# Mutations in a minibinder against a Deinococcus GAF domain-containing protein

The target is a GAF domain-containing protein from Deinococcus sp. 14RED07.

Target sequence: MSADFMPPIDPSADQRRLEVLASYRILDTPAEAAFNRLAHLSADVFDVPLAAVTFMTQDEQWFKACVGAELQVNARSGSFCQALFEVGAPDVLVVPDTLADDRFKDFAVVSGFPFLRFYAGAPLVSPEGVRIGTLCLYDVV

Starting binder sequence: DEDEVETEDDRSDGDIYIRYVPDDDDDDDDRILVIYRYVNGRLVVVFRVSPRDDRYIILRRLARILRRFLAR

The predicted pose of the binder on its target:
């Protein structure tokens, strides 16, 4: 049995992930102080202009909190954090230079405004042990 | 402005109070992240990061705290 043809995302695991995410009823809810405070703290601690708490749906990165920009959704395919939901994903995704990363260098936010140059993200893991979102840091240098 | 000099008034039970504070006087570049939970009228330290922890360990631990806000 060869594992050479396994997809980057396990579809059955992703379906289970989406069911767990849905069970928390977090999507499309109003802003909450606790998430905003952690995003602000993260921007301050890491000295970056942009930080966010996001949740990953089937097709979208949905922003529960965002510091330094006014964002509500982004396409999953246009997000750095999609890589945290793939098979073999790291415990922390670090993209030290988006222009040097073939996965991301052609993203609209890299080639155009706001010209993002750095991403770091850690997964939000539910009590069930499932990655449902991310704590994201972005910088332009 | 009176708001600038006040600490967090009337701390919310169960909520999280977060401080990023200078370490001791050994090195001004060192900082300690201290996270408190307000429990039954007092602040309890629930998380402390030494000045030599890997910054990405800090990021993972901050993300872990977020899961506490998922509980209903």
């Amino acid at each position: 049995m060869s594992a050479d043809f396994m997809p980057p995302i396990d579809p059955s695991a992703d379906q289970r992930r989406l069911e767990v995410l849905a069970s928390y009823r977090i999507l499309d809810t109003p802003a909450e102080a606790a998430f905003n405070r952690l995003a602000h703290l993260s921007a301050d601690v890491f000295d970056v202009p942009l930080a966010a708490v996001t949740f990953m749906t089937q097709d979208e990165q949905w922003f529960k909190a965002c510091v330094g920009a006014e964002l509500q959704v982004n396409a999953r395919s246009g997000s750095f954090c999609q890589a945290l939901f793939e098979v073999g994903a790291p415990d922390v995704l670090v993209v030290p230079d988006t222009l040097a990363d073939d996965r991301f260098k052609d993203f609209a936010v890299v080639s155009g405004f706001p010209f993002l140059r750095f991403y770091a993200g850690a997964p939000l893991v539910s009590p069930e042990g499932v990655r449902i979102g991310t704590l994201c840091l972005y910088d332009v240098v | 402005d009176e708001d600038e000099v006040e600490t967090e008034d009337d701390r919310s039970d169960g909520d999280i109070y977060i401080r990023y504070v200078p370490d001791d006087d050994d090195d001004d570049d060192d900082r300690i992240l201290v996270i408190y939970r307000y429990v039954n009228g007092r602040l309890v330290v629930v998380f402390r990061v030494s000045p030599r922890d890997d910054r990405y360990i800090i990021l993972r631990r901050l993300a872990r705290i977020l899961r506490r806000f998922l509980a209903r």

All structures and binding changes described here are computed predictions, not experimental observations.

## The binder helix and its neighboring strand

L33F with L62Y is a probable impairment. Binder L33, on the second strand, packs against target L41, and helix residue L62 against target L38. The variant has no reliable modelled pose. The aromatic rings may be too bulky for these sites, but neither mutation is tested alone.

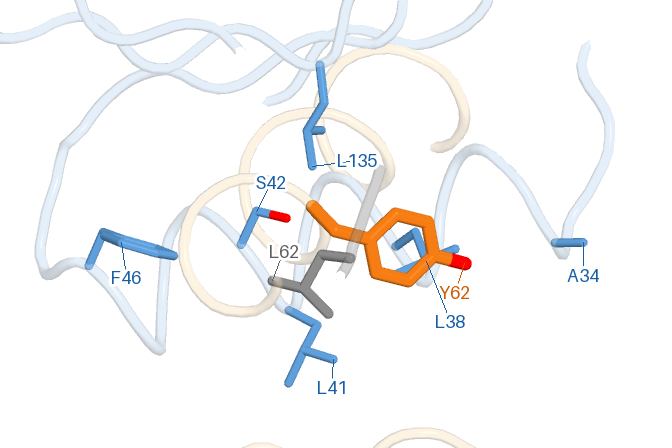
L62Y laid onto the earlier pose near target L38, L41 and F46, with the old side chain gray, the new one orange and target residues blue. The close-ups each come from a single predicted structure, whose polar contacts are dashed; only those that persist from model to model count as bonds in the text.

Should L66V be adopted, the target is predicted to be held more tightly. The helix leucine contacts target F35, L38, V53, L124 and L135, and valine keeps all but L135. Binder I16 gains packing on target R37 and L38, and binder I35 on target L41, while some other contacts lapse. The shorter side chain may let the binder settle differently. L66V is carried forward.

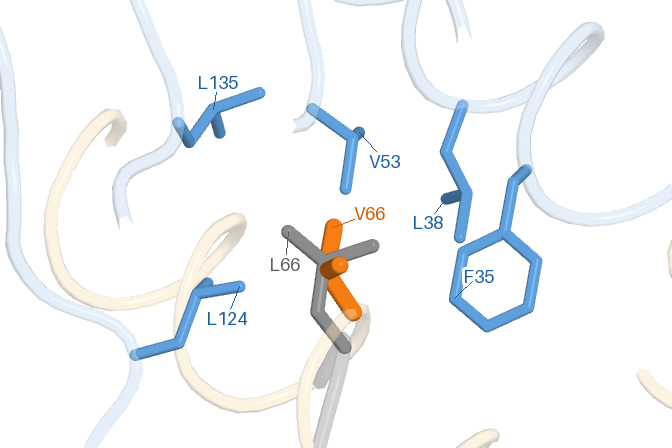
L66V with target F35, L38, V53, L124 and L135.

The R60F variant is predicted to bind about as tightly as the best design so far. The helix arginine packs on target V92, and phenylalanine contacts both V92 and D91. The ring brings no evident benefit, and R60 stays.

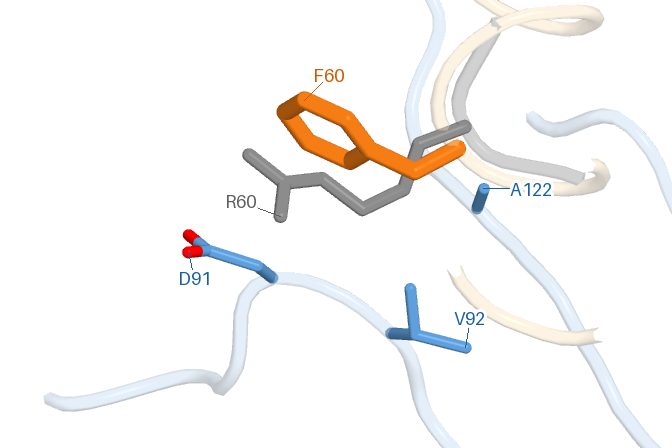
R60F with target D91, V92 and A122.

I58W with R60K is a probable large impairment. In the helix, I58 rests on target F46 and R60 on target V92, but the variant cannot be placed with confidence. Lysine preserves the charge at a position that tolerates phenylalanine, so crowding by tryptophan is the likelier, though unproven, cause.

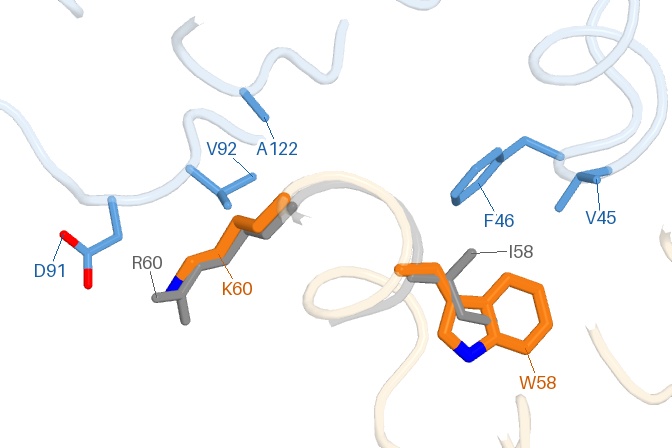
I58W and R60K with target V45, F46, D91 and V92.

With A63Q and L70V, the modelled hold on the target is much weaker. Binder A63 sits against target A122 and L135, while L70, near the helix end, reaches target Y24, I26, F35 and F55. No dependable pose emerges. Glutamine may force a larger, polar group into a tight nonpolar site, and valine may fall short of the aromatic cluster.

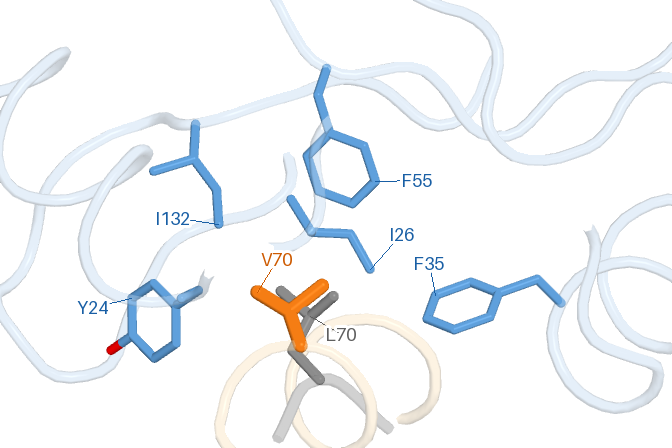
L70V with target Y24, I26, F35 and F55.

## The strands and the ends of the helix

The variant carrying I16V and V45Q is expected to bind about as well as the best design so far. On the first strand, I16 makes a backbone hydrogen bond to target R37 and packs on R37 and L38, whereas valine only grazes R37. Binder position 45, on the third strand, has no stable target contact in either form. The contacts do not explain why the loss costs so little. Neither mutation is kept.

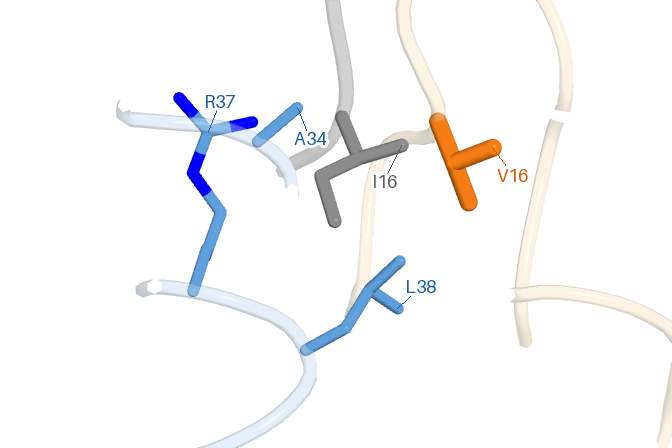
I16V with target A34, R37 and L38.

L33V is a probable wash. Valine retains the leucine's packing on target L41, and a hydrogen bond appears between binder Y20 and target D44. A smaller aliphatic side chain seems sufficient here but offers no advantage, so L33 remains.

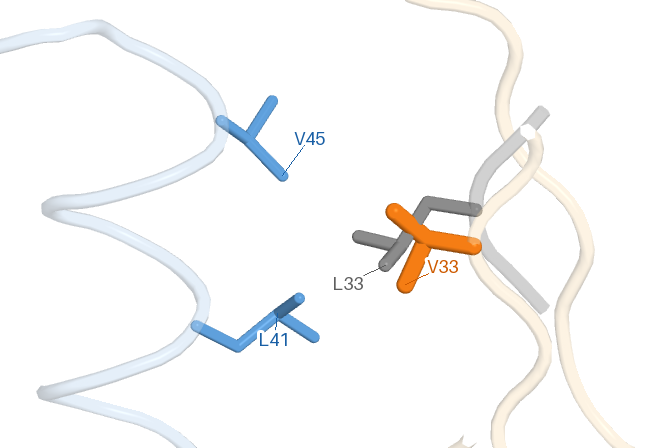
L33V with target L41 and V45.

Should Y17Q, R37L and Y56R be adopted together, the predicted grip tightens. Binder strand position 17 loses a glancing contact with target R37, and binder strand position 37 acquires one with target L38. Early in the helix, R56 packs on target V92 and V94 as tyrosine did, presumably through its aliphatic stem. Binder L62 gains target F46, while binder I16 loses target L38 and binder L33 loses target L41. These shifts identify no single cause, and all three mutations are carried forward.

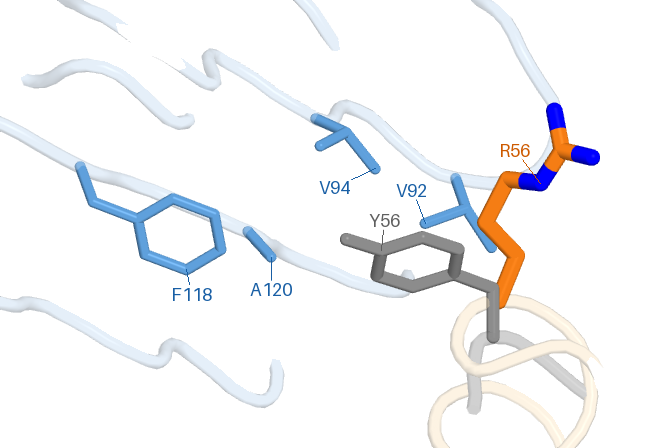
Y56R with target V92, V94, F118 and A120.

The D15N, L59A and A71D variant is predicted to bind far less tightly than the best design so far. Strand residue D15 lightly touches target R37, and A71, at the helix end, lightly touches target Y24. Helix residue L59 is deeply engaged with target F46, A120, G121, A122, L135 and L137. The variant has no trustworthy pose. Emptying this hydrophobic pocket is the most plausible cause, although the two charge changes may contribute.

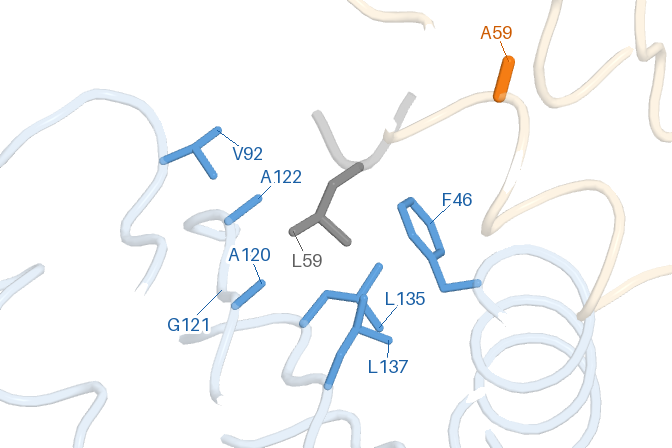
L59A laid onto the earlier pose with target F46, A120, G121, A122, L135 and L137.

I16R with R72L is a probable impairment. Binder I16 packs on target A34 and R37 and hydrogen-bonds to R37 through its backbone, but arginine only brushes that like-charged residue. Terminal binder R72 has a hydrogen bond to target S23, packing on S23 and Y24, and a salt bridge to target E128, and leucine keeps none of them. Because I16V sheds similar contacts without evident cost, charge repulsion or the loss of R72 may matter more than the lost packing at position 16.

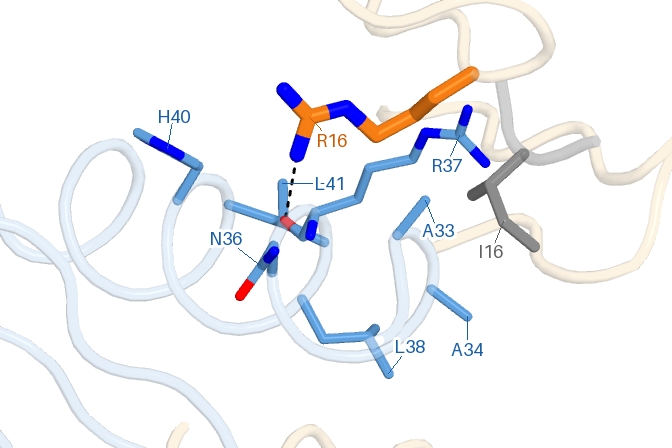
I16R with target A34, R37, L38 and L41.

## The loops and the sides of the interface

With D9K, the target is expected to be held equally tightly. Neither side chain at this loop position makes lasting contact with the target, which is consistent with an inconsequential charge reversal. D9 stays.

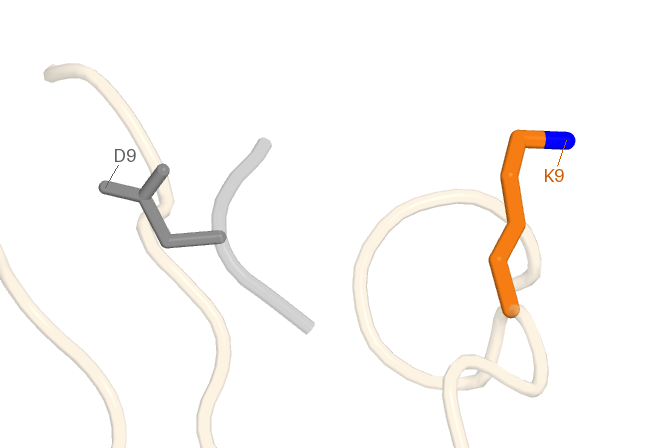
D9K with the old binder laid onto the new pose and no target residue close enough to draw.

The P51L variant is predicted to bind far more tightly than the best design so far. The proline, in the loop before the helix, has no steady contact, and leucine just reaches target V45. Binder I16 and L33 regain target L38 and L41, respectively, and binder R67 gains target L124, while binder L62 and F69 lose some packing. The new contact alone seems too slight to explain the gain, so removing proline's backbone constraint may help the binder seat itself. P51L is carried forward.

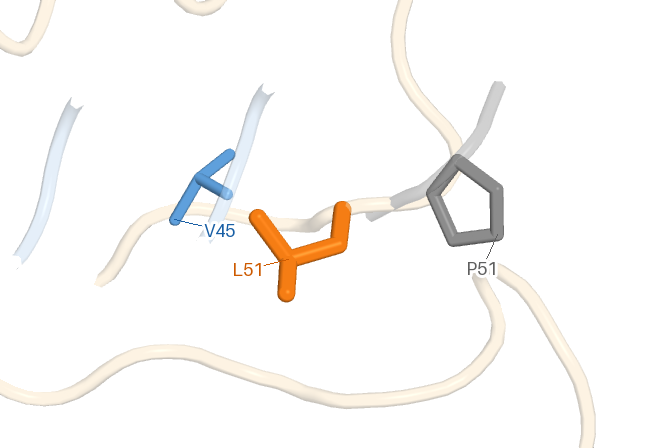
P51L near target V45, with the old binder laid onto the new pose.

I35V with L62R is a probable large impairment. Binder strand residue I35 packs on target L41, and helix residue L62 now lies against target S42. The variant's placement is uncertain. A long, charged side chain may suit these largely nonpolar surroundings poorly. Both variants that enlarge position 62 fare worse, although each carries a second mutation.

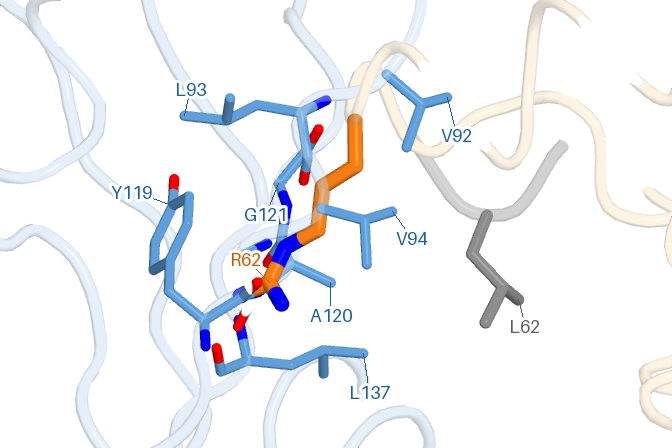
L62R laid onto the earlier pose with target V92, V94, A120 and L137.

Should L43W be adopted, the computed hold is much weaker. This third-strand position has no stable target contact before or after. Elsewhere, binder L62 loses target S42 and binder R72 trades a salt bridge with target E32 for a hydrogen bond to target S23, while binder I65 and F69 gain target L38. These changes do not account for so large a drop, and tryptophan may instead disturb the binder's own fold.

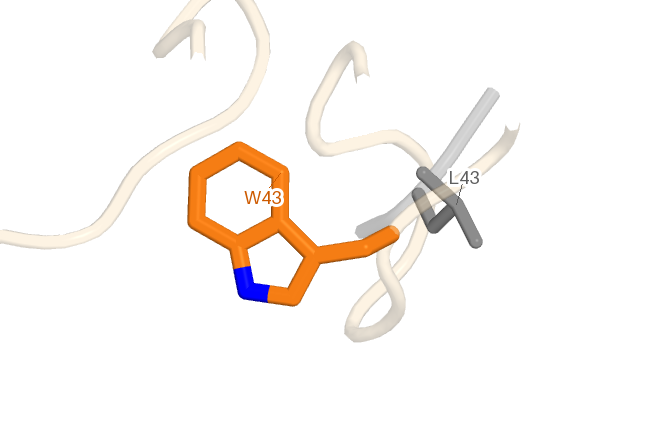
L43W with the old binder laid onto the new pose and no target residue near enough to show.

The E4D and E8D variant is predicted to match the best design so far. Both loop positions keep their negative charge, and neither engages the target steadily in either form. The mutations are not retained.

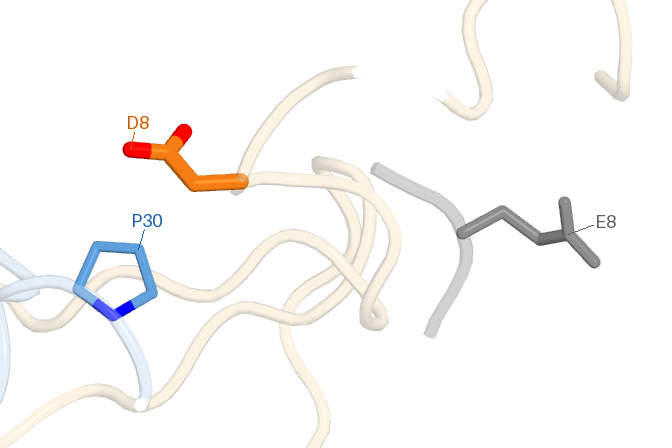
E8D near target P30, with the old binder laid onto the new pose.

R60V with R67A is a probable improvement. In the helix, R60 has a salt bridge with target D91 and packs on V92, whereas valine only skims target D91, V92 and A122. Binder R67 packs on target L124, V125 and P127 and hydrogen-bonds to the V125 backbone, and alanine keeps only L124. Binder L70, however, gains target I132, and binder A71 gains target Y24 and P127. Shorter side chains may let the helix end lie closer to the target. Both mutations are kept, with their separate effects unresolved.

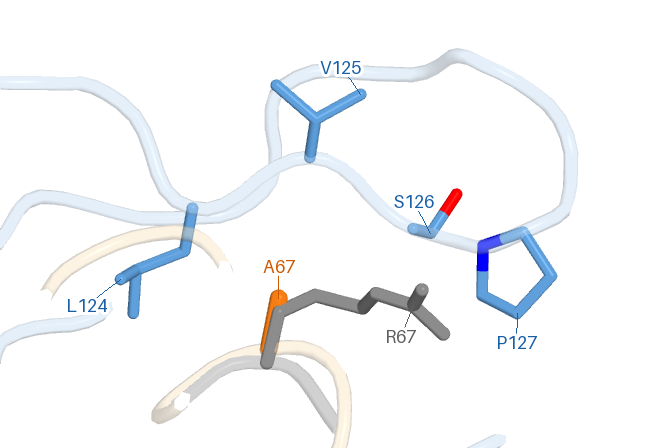
R67A with target L124, V125, S126 and P127.

## The complete interface

The best design overall combines Y17Q, R37L, P51L, Y56R, R60V, L66V and R67A. Its modelled interface is confident, and it is predicted to bind far better than the starting design.

Final binder sequence: DEDEVETEDDRSDGDIQIRYVPDDDDDDDDRILVIYLYVNGRLVVVFRVSLRDDRRIILVRLARIVARFLAR

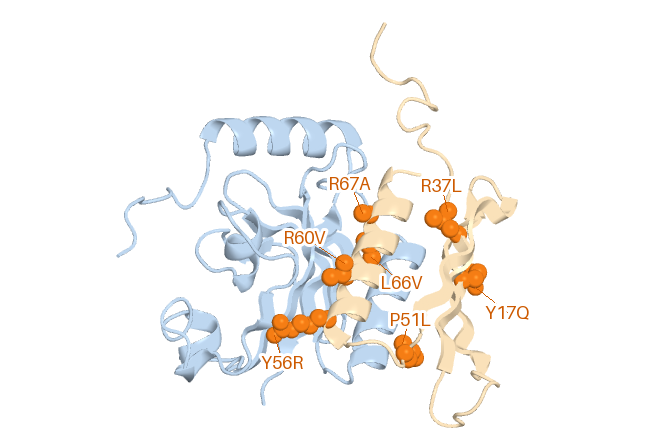
The final complex, with the target pale blue, the binder pale orange and side chains that differ from the start as orange spheres.

The predictions favor a helix that presents closely fitted nonpolar side chains to the target. Binder L59 fills the pocket around target F46, A122 and L137, and binder L70 meets target Y24, F35 and F55. Between them, small residues suit binder positions 63, 66 and 67, with valine preferred to leucine at 66. Medium aliphatic residues appear appropriate at binder positions 58 and 62, and leucine is strongly preferred to proline at 51.

On the strands, binder I16, I18, L33 and I35 cover the target helix bearing L38 and L41, and valine is tolerated at 16 and 33. At the rim, binder D15 pairs with target R37, and binder R11 and R72 with target E32, although the salt bridge to target D91 appears dispensable.

The predictions disfavor tryptophan at binder position 43, despite its lack of target contact. Less certainly, because these mutations come in combinations, they disfavor shortening binder L59 or L70, placing bulky or polar groups at 33, 58, 62 or 63, removing R72, and adding positive charge beside target R37.